# Side-chain changes in a minibinder against a NADAR domain-containing protein

A surface that mixes charged groups with aromatic rings poses a difficult chemical problem. A binder must cover the rings without stripping water from charges that it cannot pair. The site considered here, on a NADAR domain-containing protein from Gammaproteobacteria, presents lysines, arginines and aspartates among aromatic side chains, many of them on loops.

Target sequence: MFFDRQDENLLTLTRDDATHPLASYSKHAFELDGFEWPSVEHYYQAMKFDDAEYREQIRQASHPAEASKLGKSRKHQKRKNWKKNSVTYMTRGTYIKCRTHPDVAQVLLNSGDLAIKEVSQYDYFWGGGRDMRGDNEFGKLLMGIRAKLLAEKASI

Starting sequence of the 87-residue helical minibinder: GEEEIEKEVEEEVKLNIERLRDAYELGEIEVYIEDAVDYVYEHEDPEDADALEKALKAYYKDPSNEGLVKKVLRRVFRKKYKRKAAQ

Modelled complex:
Amino acid sequence: MFFDRQDENLLTLTRDDATHPLASYSKHAFELDGFEWPSVEHYYQAMKFDDAEYREQIRQASHPAEASKLGKSRKHQKRKNWKKNSVTYMTRGTYIKCRTHPDVAQVLLNSGDLAIKEVSQYDYFWGGGRDMRGDNEFGKLLMGIRAKLLAEKASI
Amino acid sequence: GEEEIEKEVEEEVKLNIERLRDAYELGEIEVYIEDAVDYVYEHEDPEDADALEKALKAYYKDPSNEGLVKKVLRRVFRKKYKRKAAQ
């Protein structure tokens, strides 16, 4: 039985679990910045670069894993402000995915007020990592988007 | 101040060395190297990513090279905490 029920005090996921609707690897396409993106991961990785041809190569990747590999290239220079803006781009892609796909938004809203933690073993920036002491920036952005979606629902 | 920055740096280095040792003992060092280098490349100074990768690969060949990893980590985290203190 593979995670058919979340921890009652904590929602956990890994960003690279394409079967999880909240993962950046989920294949929930959306339009942003004038293009259709097959996943949040495609968008995030492409936005690292000013080179439009390389961004298009990343957008055309057949799988989020390939987009991620291309985005980690050291042969292509990242845009000047990337480390300052990385969380912003991940957040923008994730928010628009939620607005584009009501079923994804509902998974997030159904988590109520649970803490959300990204639990990839060695990603100490986006998640907690093996020791659960990482920054959990992906969990934080999901909780922020959840709050924003809830406020939008209440104002209707 | 400078003493607070050095304390933060040594705490972060200690934590990251513990994580490295755990990954090595679990036989997961290659995944650890990939993610640690990616972190520095994406979120810290990209120039330190190549240095970190070299030090981590040296550690993988011979764990007595832990000092090489510490040296790079100190440089990474000094830049991080000086940047945060200036903000």

Every structure and binding outcome described here is predicted by computation, not measured. Each design is compared with the template, meaning the best design so far, which is initially the starting sequence.

## Design 1: R19N

Binder Arg19, in helix 1, lies against target Tyr124 and forms a salt bridge with Asp131, while sitting near the like charge of Arg133. With R19N, computed binding goes down.

Asn19 hydrogen-bonds to target Tyr124 and touches Arg130, but the bridge to Asp131 is gone. Other contacts shift too: target Arg133 pairs with binder Glu12 instead of Glu18, and target Arg130 exchanges binder Leu26 for Asp22. The long, positive arginine may hold helix 1 in a more favorable position, and the template keeps it.

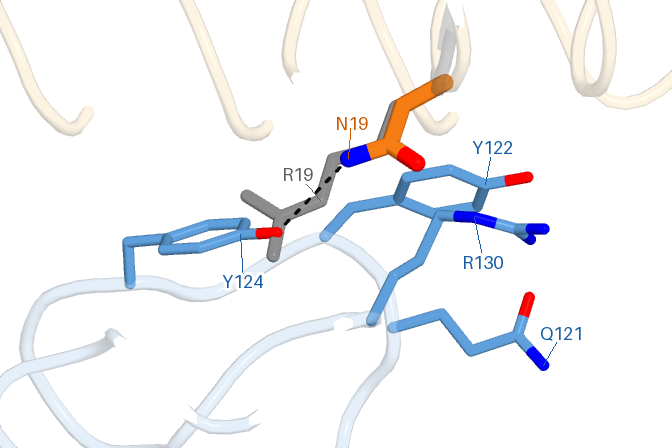
R19N near target Tyr122, Tyr124 and Arg130, with the old binder laid onto the new pose, the old side chain in gray, the new one in orange and target residues in blue. Throughout, dashed lines are the polar contacts of just the one model drawn; a bond that most other predictions lack is treated as absent in the text.

## Design 2: E42D

E42D shortens an acidic side chain in helix 2, where Glu42 hydrogen-bonds to target Tyr44 and rests against Lys48 in a salt bridge. The design scores above the template and replaces it.

Asp42 gives up the bond to Tyr44 but pairs with target Lys78 as well as Lys48. The shorter side chain probably places its carboxylate better between the lysines, and it has less flexibility to lose on binding.

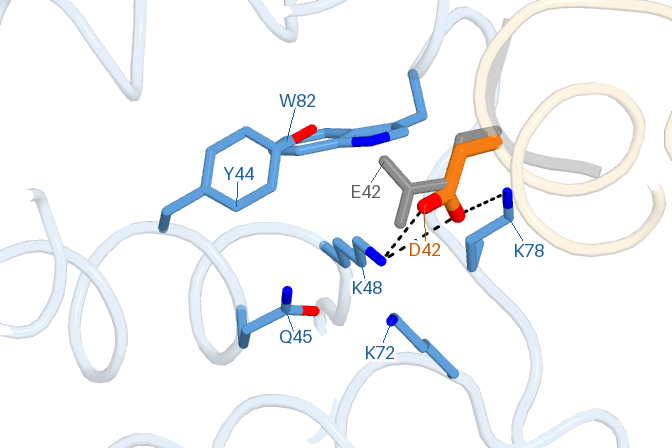
E42D among target Tyr44, Lys48, Lys72, Lys78 and Trp82.

## Design 3: Y32R

The ring of binder Tyr32, in helix 2, sits against target Tyr122. When Y32R replaces it with a flexible cation, the modelled interaction gets weaker.

Arg32 contacts target Tyr124 instead, and binder Ala23 also loses touch with Tyr122. Binder Glu28 gains a salt bridge to target Arg130, but binder Asp35 comes near the like charge of target Asp123. Poorer enclosure of Tyr122 is a plausible cause, and Tyr32 is retained.

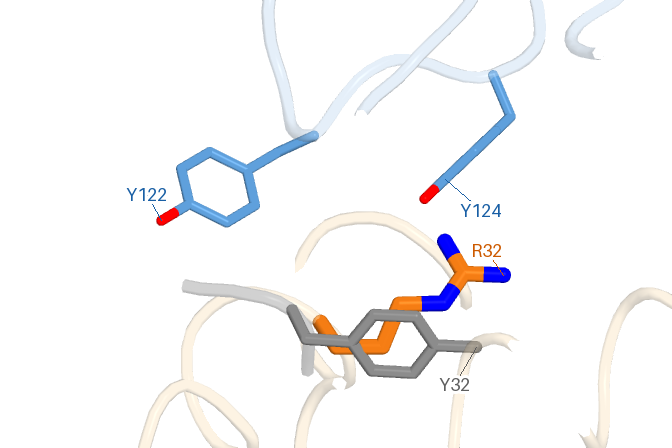
Y32R beside target Tyr122 and Tyr124.

## Design 4: E28A

E28A trims Glu28 of helix 2, which both touches target Tyr122 and hydrogen-bonds to it. The result is expected to be a weaker binder and is set aside.

Ala28 still reaches the tyrosine, but a methyl group cannot accept a hydrogen bond. This suggests that the polar part of the contact matters.

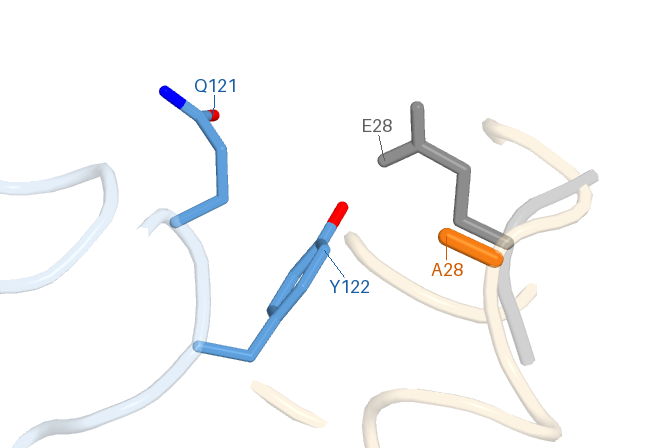
E28A next to target Gln121 and Tyr122.

## Design 5: R19P/A23V

Both changes in R19P/A23V fall in helix 1, where Arg19 engages target Tyr124 and Asp131 and Ala23 meets target Tyr122. This design scores far below the template, and neither change is kept.

No reliable binding arrangement emerges, so new contacts cannot be assigned. Proline lacks the backbone NH that a helix needs and also removes the arginine's charge, while branched valine could crowd Tyr122. Either change, or both, could be responsible.

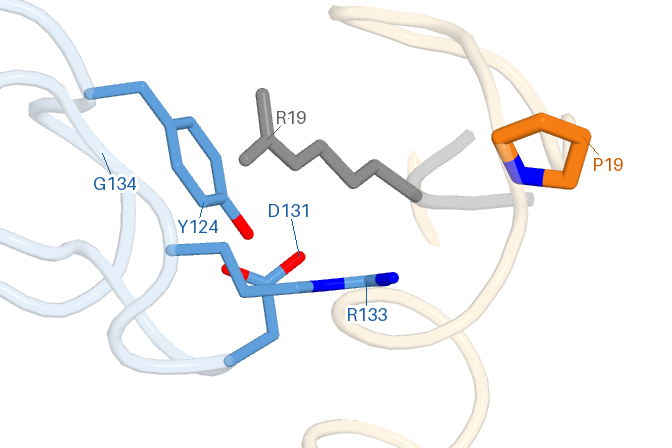
R19P, with the variant laid onto the earlier design's pose, near target Tyr124, Asp131 and Arg133.

## Design 6: Y39N

Binder Tyr39, in helix 2, leans on target Phe125, and Y39N exchanges its ring for a small amide. Computed binding goes up, so Asn39 joins Asp42 in the template.

Asn39 preserves the contact with Phe125 and adds a hydrogen bond to target Asp123. The position appears to suit a compact polar group that can engage the loop while still touching its ring.

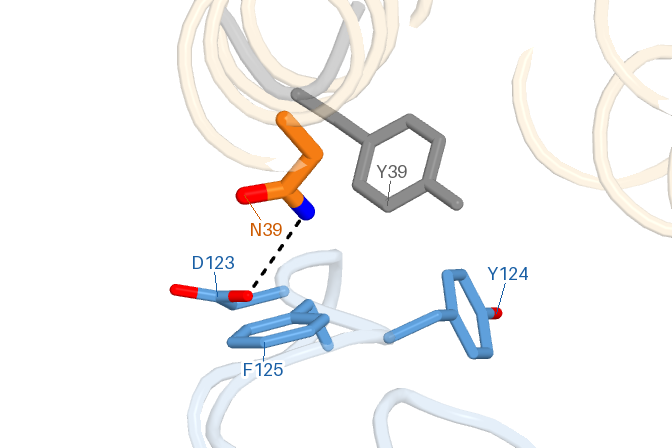
Y39N facing target Asp123, Tyr124 and Phe125.

## Design 7: E28F

E28F puts an aromatic ring in place of Glu28, the hydrogen-bond partner of target Tyr122. The design scores below the template, which keeps its glutamate.

Phe28 lies against target Tyr122 and Arg130, but those residues lose their contacts with binder Ala23 and Leu26, respectively. Small alanine and large phenylalanine both forfeit the hydrogen bond, making its loss the simplest shared explanation.

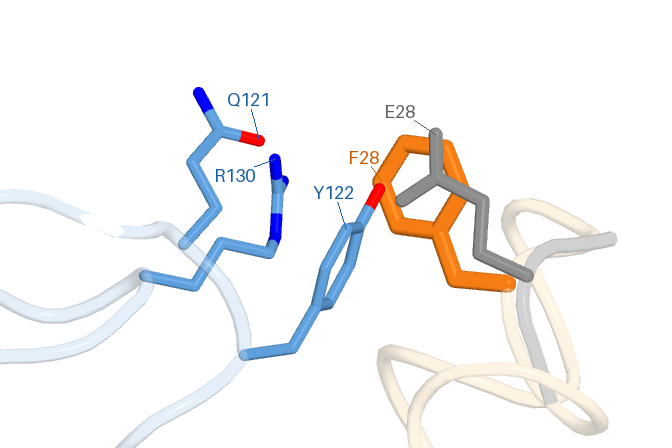
E28F with target Gln121, Tyr122 and Arg130.

## Design 8: D50E

In helix 3, Asp50 forms a salt bridge with target Arg74. Lengthening it through D50E leaves computed binding about the same, and the template stands.

Glu50 has no persistent partner on the target. The lost bridge may be worth little, perhaps because binder Glu53 also pairs with Arg74.

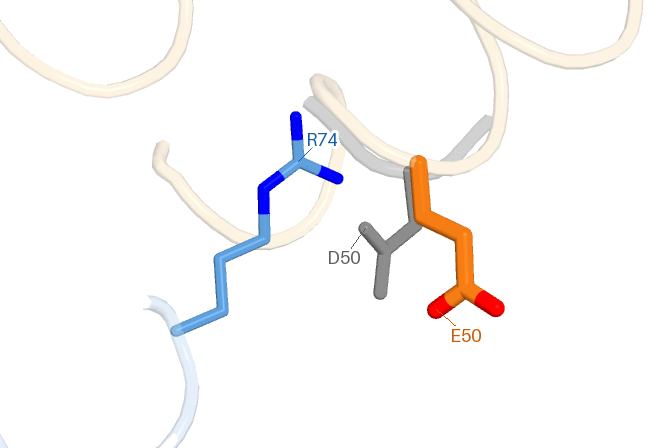
D50E and target Arg74.

## Design 9: N39A/D42E

N39A/D42E alters Asn39, which contacts target Asp123 and Phe125, together with Asp42, which bridges target Lys48 and Lys78. The modelled interaction gets weaker, and both changes are dropped.

Ala39 makes no lasting contact. Glu42 regains target Tyr44 and keeps Lys48, but loses Lys78. Design 2 already favors aspartate at position 42, so the reversal probably contributes. The separate cost of alanine cannot be read from this pair.

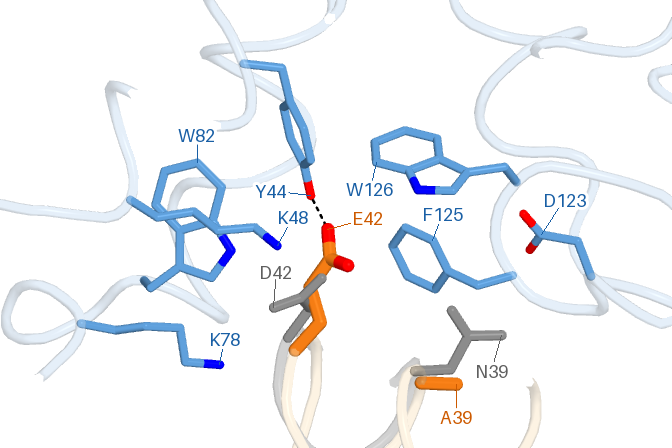
N39A/D42E with target Tyr44, Lys48, Lys78, Asp123 and Phe125.

## Design 10: Y32F

Y32F removes only the hydroxyl from Tyr32, which rests on target Tyr122. The design scores about level with the template and is not adopted.

Phe32 maintains the same contact. Taken with Y32R, this points to the aromatic ring as the useful feature and to the hydroxyl as dispensable.

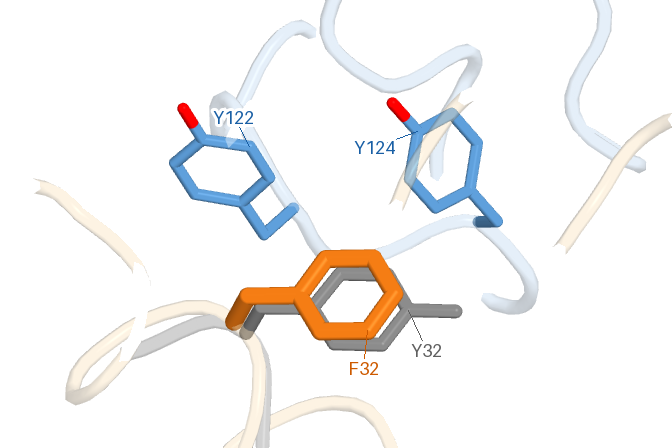
Y32F beside target Tyr122 and Tyr124.

## Design 11: V31G

Binder Val31, in helix 2, also adjoins target Tyr122. V31G deletes its side chain with no appreciable effect on computed binding, and the template stays as it is.

Gly31 only grazes the tyrosine. The valine's nonpolar contact therefore seems to contribute little, although it involves the same target residue as binder positions 28 and 32.

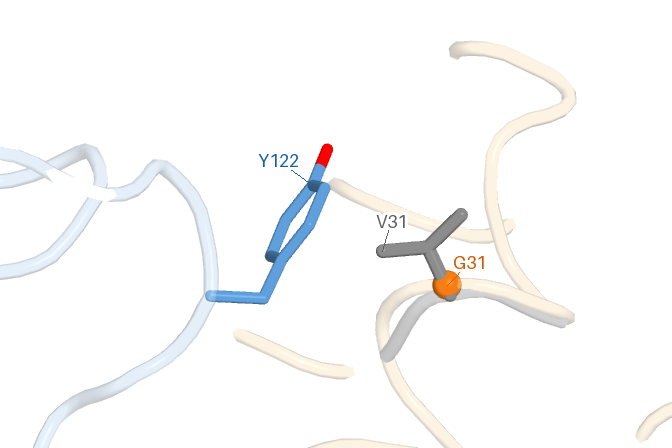
V31G near target Tyr122.

## Design 12: V31E/Y41D

V31E/Y41D introduces two acids into helix 2. Val31 touches target Tyr122, while Tyr41 lies along target Arg74 and Lys78, with a backbone hydrogen bond to the latter. The design is expected to be a stronger binder and becomes the template.

Glu31 still meets Tyr122. Asp41 retains the Arg74 contact and the backbone bond, and now forms a salt bridge with Lys78. Binder Asp35 also gains contact with target Asp123. Better charge pairing is a reasonable explanation, but neither change is tested alone, so the gain belongs to the pair.

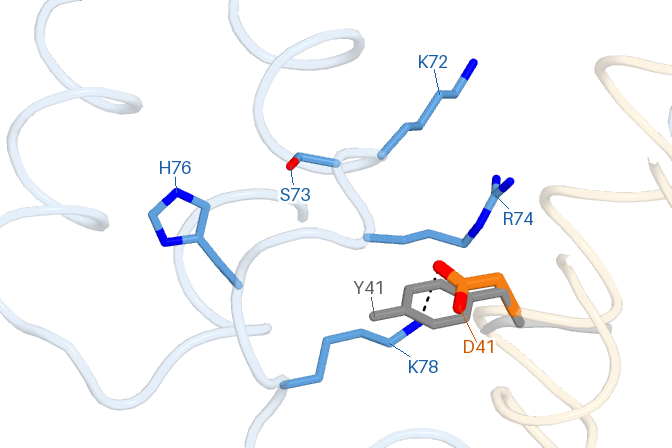
Y41D among target Lys72, Arg74, His76 and Lys78.

## Design 13: D38E

Asp38 of helix 2 sits against target Lys72 and pairs with its charge. After D38E, the modelled interaction is essentially unchanged, and Asp38 stays.

Glu38 still touches Lys72 but bridges to target Lys48, while binder Glu34 takes over the pairing with Lys72. The charges appear to swap partners without net benefit.

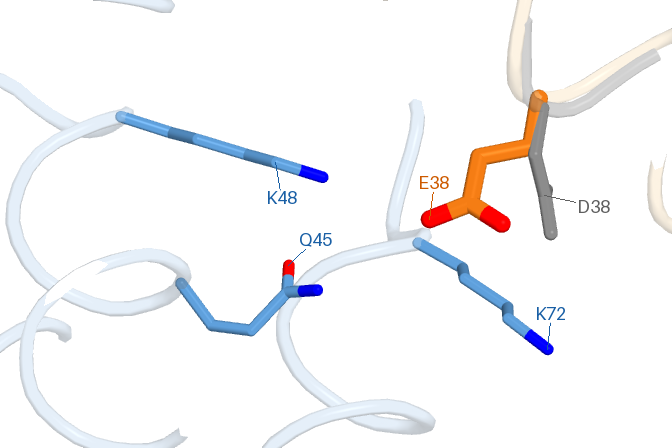
D38E with target Gln45, Lys48 and Lys72.

## Design 14: E18D/E31D

E18D/E31D shortens Glu18 in helix 1, a salt-bridge partner of target Arg133, and Glu31, which touches target Tyr122. Computed binding holds roughly steady, so the template is retained.

Asp18 no longer keeps hold of the target, whereas Asp31 remains against Tyr122. Unless opposing effects cancel, neither the Arg133 bridge nor the length of residue 31 matters much.

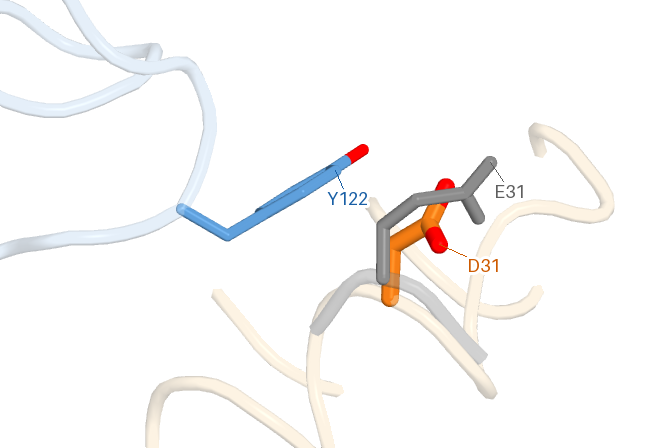
E31D next to target Tyr122.

## Design 15: R83W

Binder Arg83, in helix 4, touches target Lys83 despite their shared positive charge. R83W scores about the same as the template and is not carried forward.

Trp83 keeps the contact and removes the meeting of like charges. Any repulsion may be mild to begin with, since long side chains can turn their charged tips toward water.

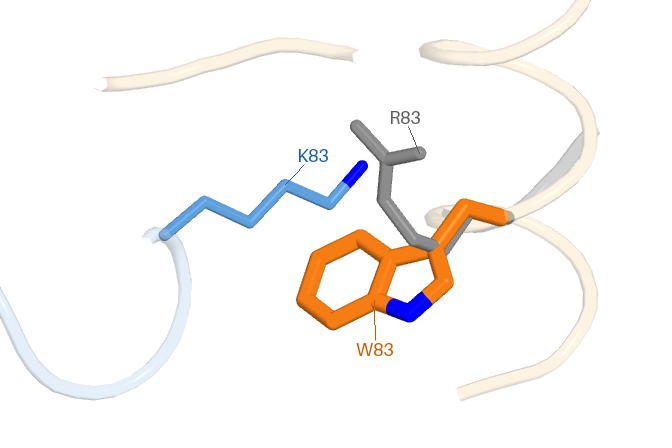
Binder change R83W beside target Lys83.

## Design 16: E18W

E18W replaces Glu18, paired with target Arg133, with a bulky indole. The design is expected to bind about as well as the template, which remains in place.

Trp18 finds no stable contact. Aspartate and tryptophan both lose the bridge without evident penalty, which suggests that this position is peripheral.

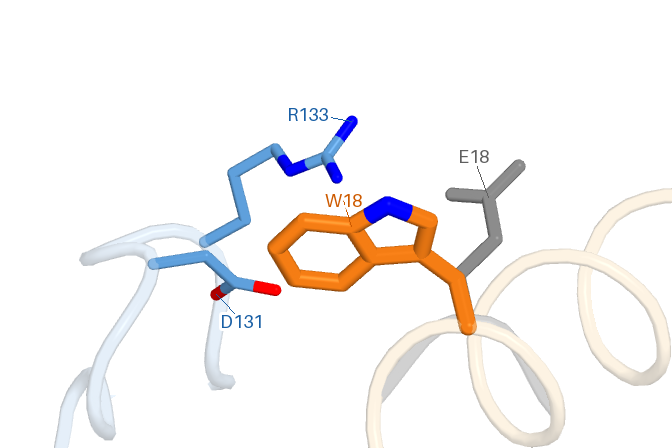
E18W near target Asp131 and Arg133.

## Design 17: K84R

Binder Lys84, in helix 4, has no sustained contact with the target. K84R makes little difference to computed binding and is not retained.

Arg84 likewise engages nothing on the target, consistent with a charge-preserving change outside the interface.

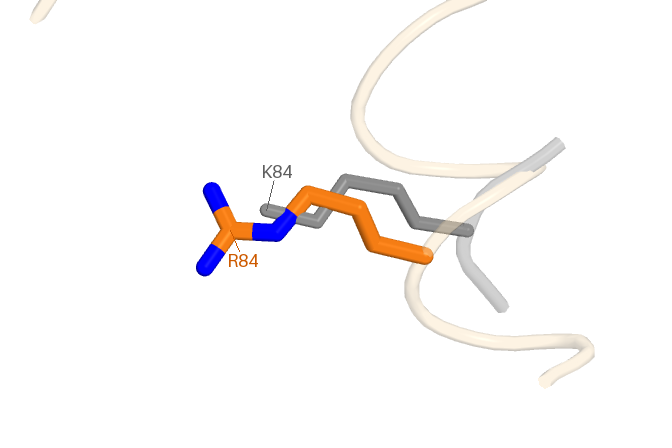
K84R, with no target residue close enough to be drawn.

## The final design

Design 12 is the best overall. It carries V31E/Y39N/Y41D/E42D, scores far above the starting design and has a confidently predicted interface.

Final sequence: GEEEIEKEVEEEVKLNIERLRDAYELGEIEEYIEDAVDNVDDHEDPEDADALEKALKAYYKDPSNEGLVKKVLRRVFRKKYKRKAAQ

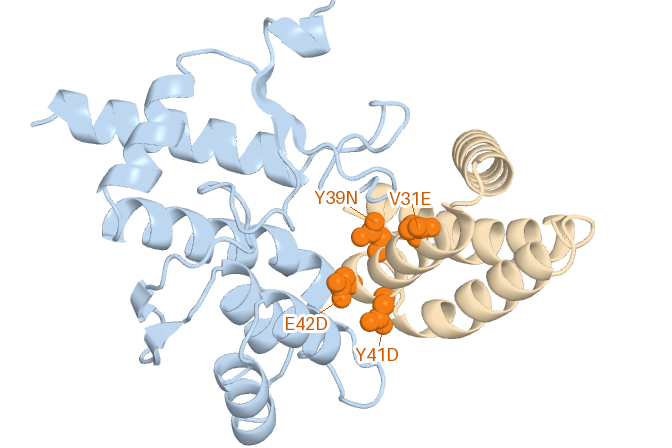
The whole final complex, with the target in pale blue, the binder in pale orange and side chains that differ from the start as orange spheres.

## What this target wants from a binder

The predictions favor a binder whose helix 2 presents short acids to the target's basic patch. The clearest case is binder Asp42, which outperforms glutamate and pairs with target Lys48 and Lys78. Binder Asp38 and Asp41 extend this pairing, although glutamate serves equally at position 38 and Asp41 is supported only in combination with Glu31. At position 39, a small hydrogen-bonding amide is preferred to tyrosine beside target Asp123 and Phe125. Binder His43 contacts target Ser86, Phe125 and Trp126 in the final model, but its importance is untested.

Around target Tyr122, the predictions favor a hydrogen-bonding glutamate at binder position 28 and an aromatic ring at 32. On helix 1, they favor Arg19, which spans target Tyr124 and Asp131. Binder positions 18, 31, 50, 83 and 84 tolerate the changes tried, so a visible contact is not necessarily an important one.

The changes to avoid, on these predictions, are nonpolar residues at position 28, arginine at 32, asparagine at 19, the pair N39A/D42E and especially the pair R19P/A23V.